Scientist: The target is an enoyl-CoA hydratase/isomerase family protein from Rhabditomorpha.

Target sequence: MLVVRTMASQPDPFIMEALSGSDEASNAKIGLTETRLAIIPGAGGTQRLTRAVGPSMAKELIFTGRMISGEEACRIGLVNHCTKTDAFSKAMEIAREIVPRGPVAVRLAKVAIDAGSGMDLNSGLVVEQQCYAQVIPTKDRLEGLRAFAEKRSPVYKGE

Starting minibinder: MKQYRFLDTGFVVESDSADLPAASHVYQLLMRLGDLSLEEVDRRHRDAVERLRRGEEVGVRRLN

The structures and binding effects here are all model predictions, and experiments might show otherwise.

What does L7F do in the binder?

Colleague: Computed binding goes down. L7 sits in a loop and has no lasting contact with the target, yet the mutant cannot be placed on the target reliably. The contacts don't explain the loss.

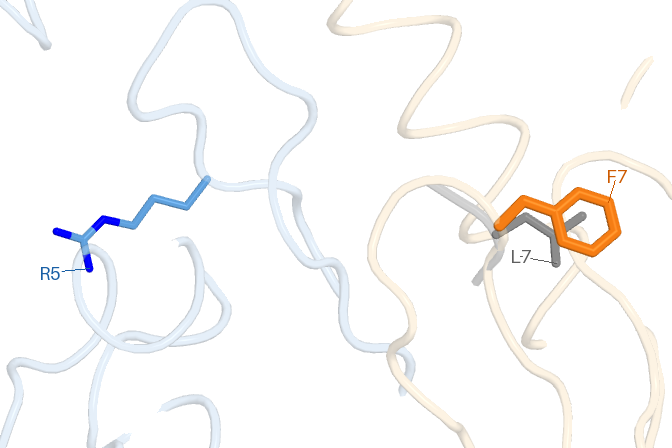
L7F near target R5, with the old side chain in gray, the new one in orange and the target in blue. Dashes in these pictures mark polar contacts in a single prediction; the discussion ignores those that don't recur across predictions.

Scientist: What about D19K, in the first helix?

Colleague: It is predicted to be neutral. The binder shifts, but neither aspartate nor lysine engages the target steadily, which may be why reversing the charge matters little. The starting design remains the best so far.

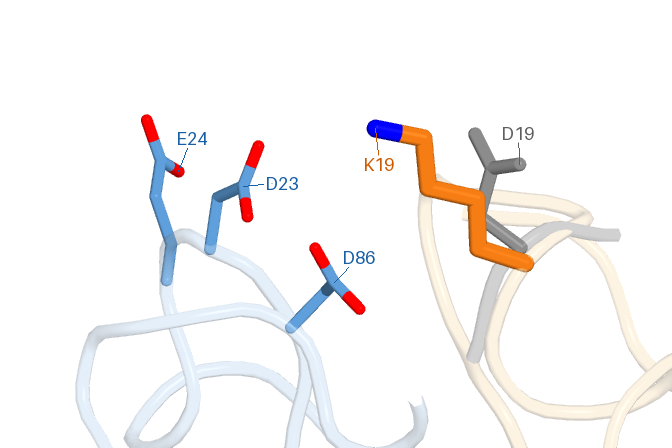
D19K with target D23, E24 and D86.

Scientist: And G10K, in the second strand?

Colleague: That is a predicted loss. The glycine just grazes target L32, E34 and A43, and with lysine no convincing complex forms. There may be too little room here for a long, charged side chain.

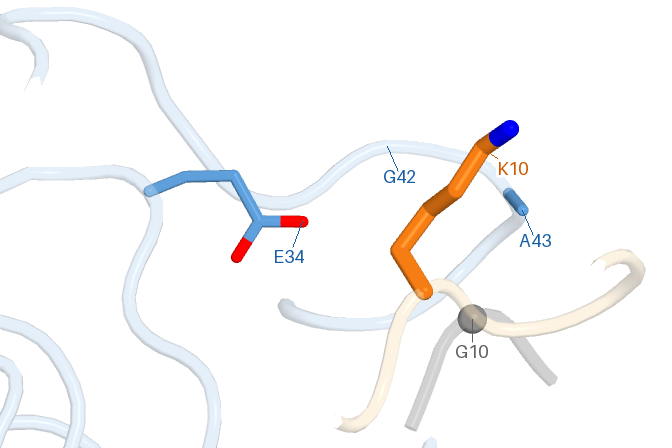
G10K beside target E34, G42 and A43.

Scientist: How does L38Y fare, in the second helix?

Colleague: It is expected to reduce affinity. The leucine nestles against M92, A95, R96 and V99 on a target helix, whereas tyrosine leaves the binder's placement uncertain. A larger, rigid ring probably fits this mostly nonpolar patch poorly.

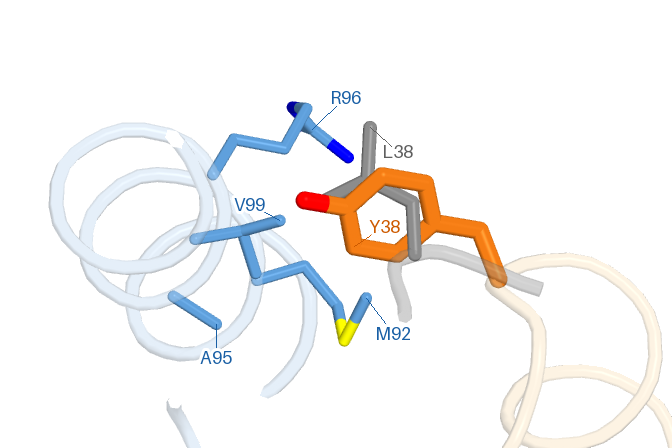
L38Y with target M92, A95, R96 and V99.

Scientist: What happens with V12I, in the second strand?

Colleague: Computed binding drops. V12 makes a backbone-to-backbone hydrogen bond with target G31 and rests against target M67. Isoleucine adds only one carbon, yet no dependable binding arrangement emerges, so this strand pairing may be sensitive to extra bulk.

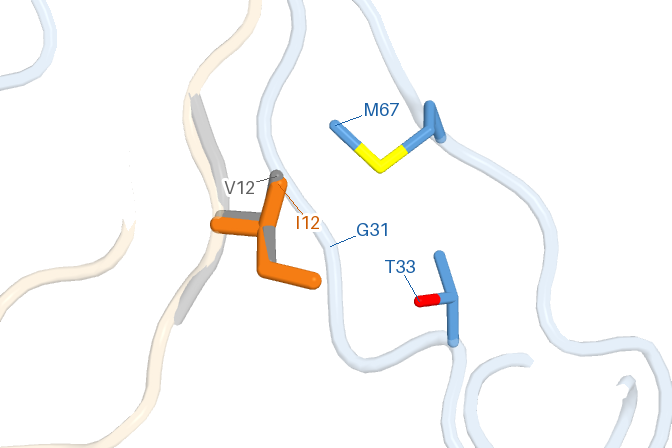
V12I alongside target G31, T33 and M67.

Scientist: And at its neighbour, F11N?

Colleague: The substitution is predicted to be deleterious. The phenylalanine ring lies among target I30, G31, L32, L49 and L78, a hydrophobic cluster. The mutant has no well-defined place on the target, plausibly because a small polar amide cannot replace that packing.

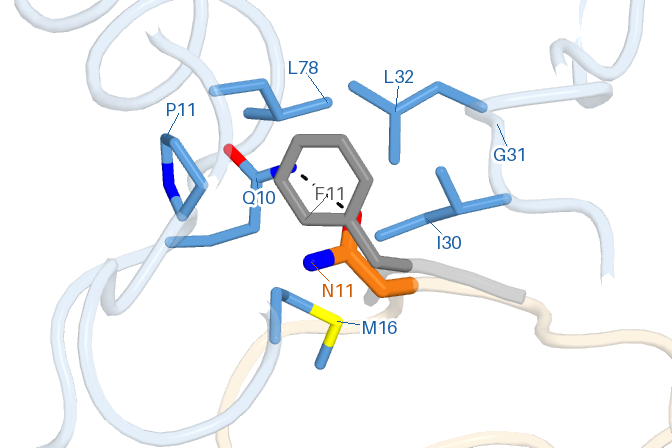
F11N with target residues including I30, G31, L32 and L78.

Scientist: What does F11V give?

Colleague: It gives a predicted loss too, again without a trustworthy complex. Valine is nonpolar, so hydrophobicity alone seems insufficient. Together, the two mutants suggest that the target's cluster needs the reach and broad surface of the ring.

Scientist: Before we look closer at that, what about Y27V?

Colleague: Y27V, in the first helix, comes between those two mutants and leaves computed binding about the same. The tyrosine contacts target E17, A91 and I94 and hydrogen-bonds to target N80. Valine meets target I15 instead as the binder shifts, while binder A23 and L30 lose target A87 and A95, respectively. The contacts don't show why this costs so little. Y27 stays.

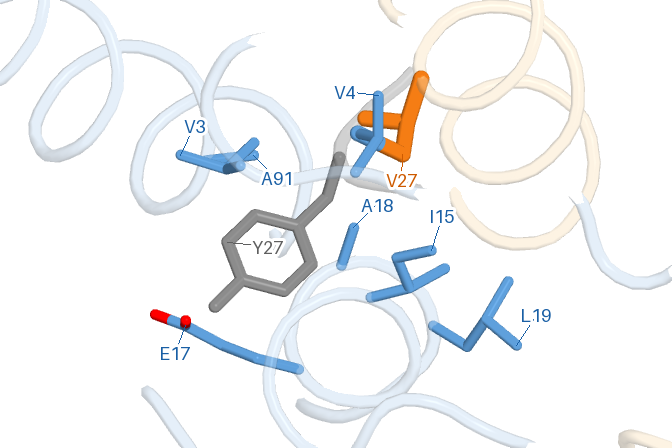
Y27V with target residues including I15, E17 and A91.

Scientist: So where does F11V leave the design?

Colleague: Given its predicted loss, F11 stays in the second strand, and the starting sequence is still the best design so far.

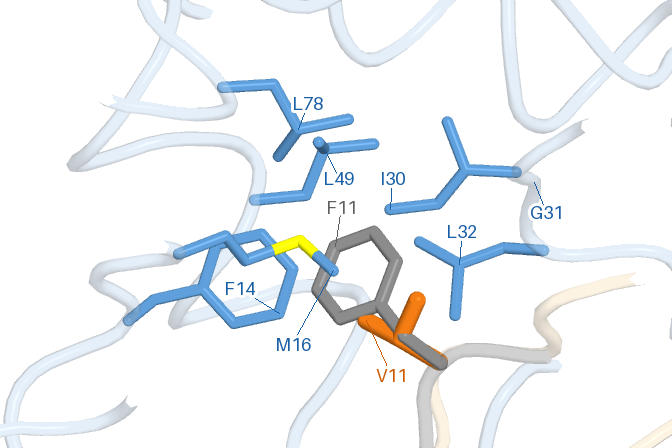
F11V with target residues including I30, L32, L49 and L78.

Scientist: What about D42E, in the second helix?

Colleague: Computed binding goes up. Aspartate lies against target F88, while glutamate reaches both F88 and M92. The charge is unchanged, so the extra methylene probably helps by covering more nonpolar surface. Elsewhere, binder Y27 picks up target I15, and binder D35 settles against target R107. D42E is carried forward.

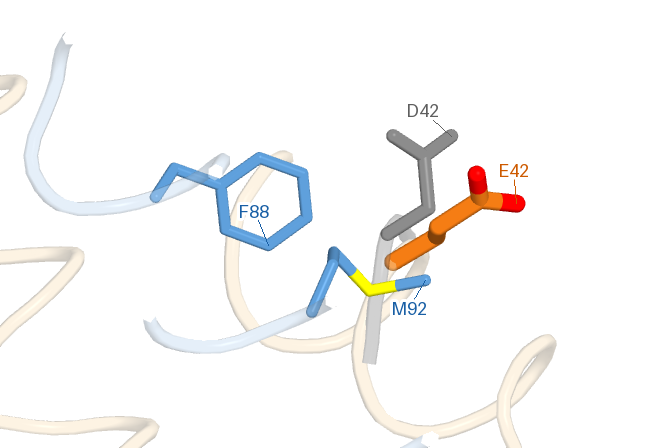
D42E beside target F88 and M92.

Scientist: How does Q3R fare on that background?

Colleague: No real change in affinity is expected. Neither side chain holds a target contact from this spot in the first strand. Binder L30 loses touch with target I94 at no evident cost, and Q3 is retained.

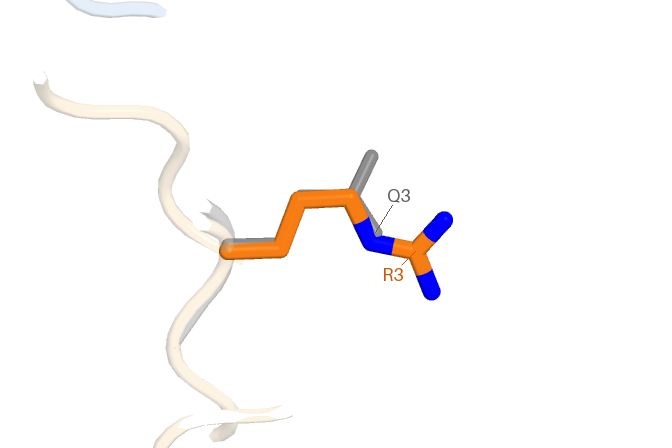
Q3R, with no target residue near enough to draw.

Scientist: And S24N, in the first helix?

Colleague: That is a predicted gain. Serine hydrogen-bonds to the backbone of target I15. Asparagine keeps that bond and also leans on target F14, which may account for the benefit, although binder E42 loses its contact with target F88. The best design so far is now S24N/D42E.

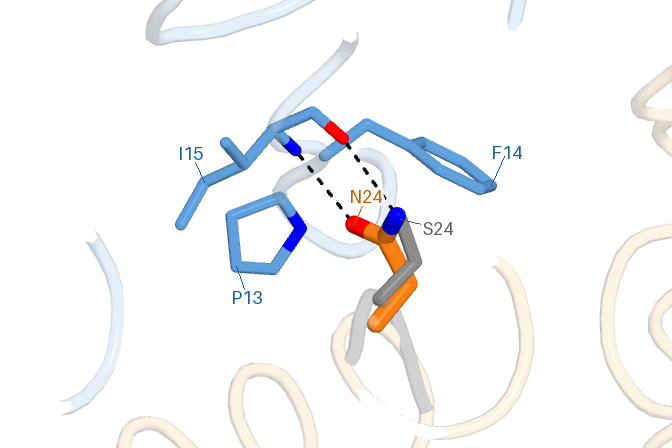
S24N with target P13, F14 and I15.

Scientist: What does V12F do?

Colleague: Computed binding falls sharply. The backbone bond to target G31 and the contact with M67 survive, and the ring adds target E34. But the binder shifts: its Y27 loses target N80 and I94, and its L30 loses target A95. New contacts from binder M1, E14 and M31 apparently don't compensate. As with isoleucine, added bulk seems to disturb the overall fit.

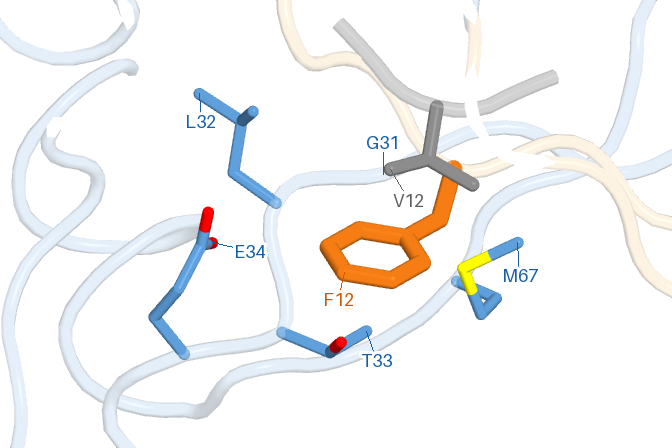
V12F alongside target G31, L32, T33, E34 and M67.

Scientist: What about L33N, in the loop between the helices?

Colleague: It is predicted to be beneficial, and joins the best design so far. Leucine only brushes target R107, and asparagine has no persistent partner, so the contacts don't explain the gain. A polar residue may simply suit this loop better.

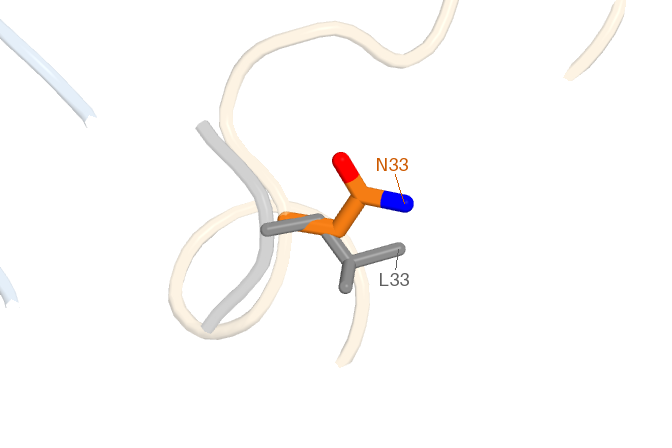
L33N, with no target residue within drawing range.

Scientist: And next to it, G34T?

Colleague: This one is expected to enhance affinity. Glycine makes only glancing contact with target I98 and V106, whereas threonine sits against V106. Its methyl group could suit that nonpolar neighbour, and replacing glycine may also steady the loop. G34T is kept.

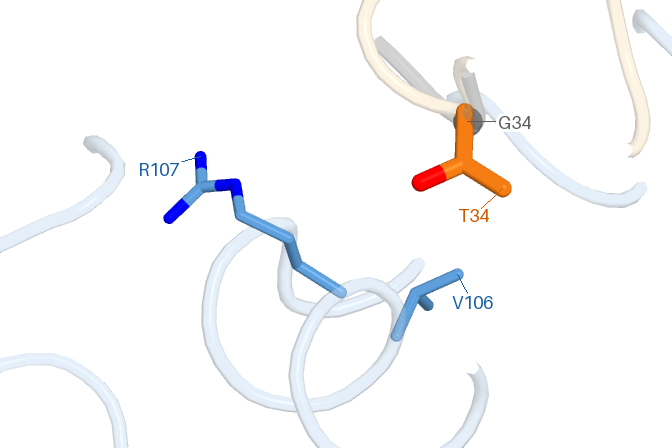
G34T near target V106 and R107.

Scientist: What comes of L30K, in the first helix?

Colleague: Computed binding holds about level. Both side chains lie against target A95 and I98, so the hydrocarbon stretch of lysine probably stands in for leucine. L30 stays.

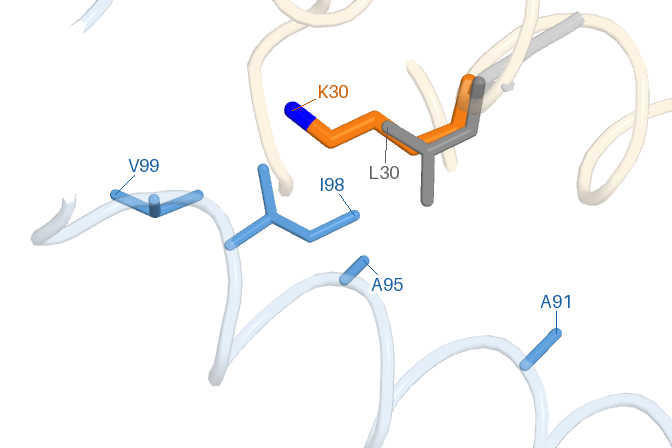
L30K with target A91, A95, I98 and V99.

Scientist: How about D8I, in the loop between the first two strands?

Colleague: The prediction is a loss. Aspartate sits near the like charge of target D12, and isoleucine removes that pairing without finding a partner of its own. Binder R5 loses its salt bridge to target E34, and binder F6 and T9 come away from target F14 and R48. Those losses seem to outweigh new contacts from binder K2 and E14 to target N27 and M67.

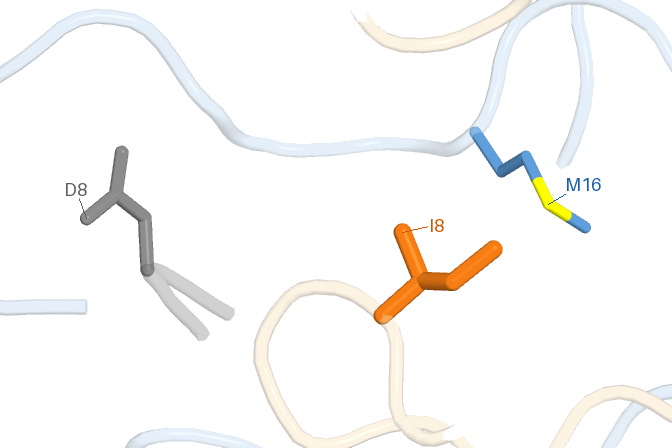
D8I near target M16, with the old binder overlaid on the new pose.

Scientist: What happens with L38D?

Colleague: It is expected to reduce affinity greatly. Aspartate still touches target M92 and forms a salt bridge with R96, but gives up leucine's packing against A95, R96 and V99. The charge pair probably cannot repay the lost hydrophobic contact and the cost of stripping water from a carboxylate. With the tyrosine result, this suggests that both shape and nonpolar character matter.

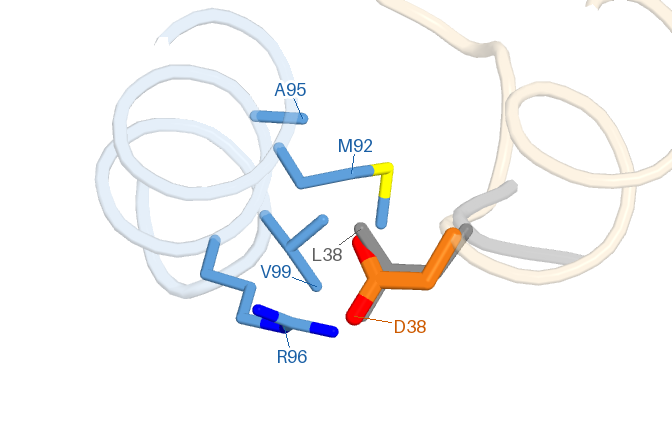
L38D beside target M92, A95, R96 and V99.

Scientist: And D8E?

Colleague: The predicted effect is neutral. Glutamate, like aspartate, puts a negative charge close to target D12, so the extra length seems to change little. D8 remains.

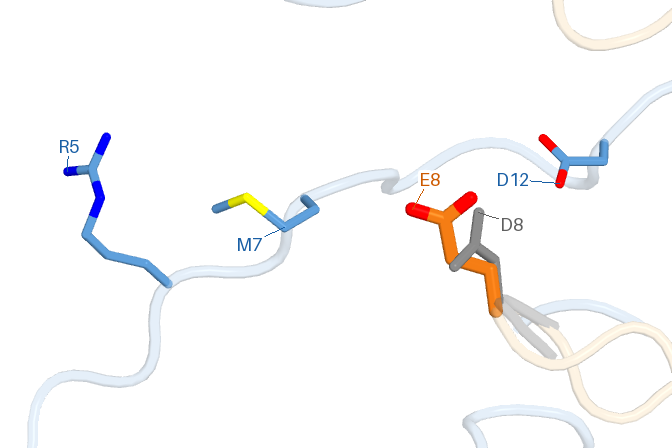
D8E with target R5, M7 and D12.

Scientist: What does the reversion N24S do?

Colleague: Computed binding goes down, so N24 stays. Serine loses the contact with target F14 and, in this background, the hydrogen bond to I15 that it made earlier. Binder V13 also loses target M16, though binder D8 gains a backbone hydrogen bond to target R48. The longer asparagine seems to engage this edge of the target more reliably.

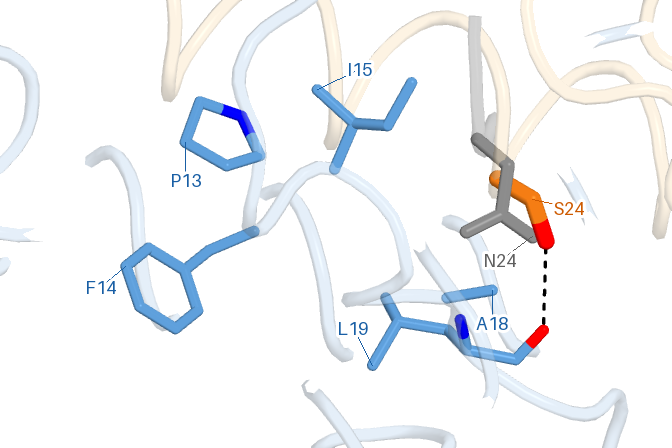
N24S with target P13, F14, I15, A18 and L19.

Scientist: Which design is best overall?

Colleague: S24N/L33N/G34T/D42E, which has a large predicted gain over the start and a confidently modelled interface.

Final sequence: MKQYRFLDTGFVVESDSADLPAANHVYQLLMRNTDLSLEEVERRHRDAVERLRRGEEVGVRRLN

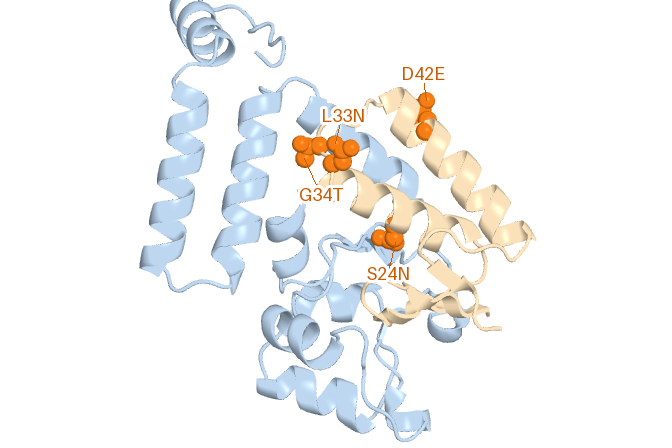
The whole final complex, with the target in pale blue, the binder in pale orange and the substituted side chains as orange spheres.

Scientist: What does this target want from a binder?

Colleague: The predictions favor a paired strand together with helices that cover nonpolar surface. On the strand, binder V12 and E14 make backbone hydrogen bonds to target G31 and K29. Position 12 does best with compact valine, and position 11 with an aromatic ring among target F14, I30, L32, L49 and L78.

In the second helix, they favor leucine at 38 against target M92, A95, R96 and V99, and glutamate at 42 to span target F88 and M92. In the first, they favor asparagine at 24, for target F14 and the I15 backbone. Between the helices, a polar asparagine suits 33, and threonine at 34 reaches target V106. Binder R5, R32 and D35 add salt bridges to target E34, D12 and R107, respectively, though no substitution tests them directly. Binder positions 27 and 30 contact the target but tolerate the replacements tried.

The predictions argue against lysine at binder position 10, smaller residues at 11, added bulk at 12, and tyrosine or aspartate at 38. They also disfavor phenylalanine at 7 and isoleucine at 8, so a loop position with no helpful side-chain contact is not necessarily free to change.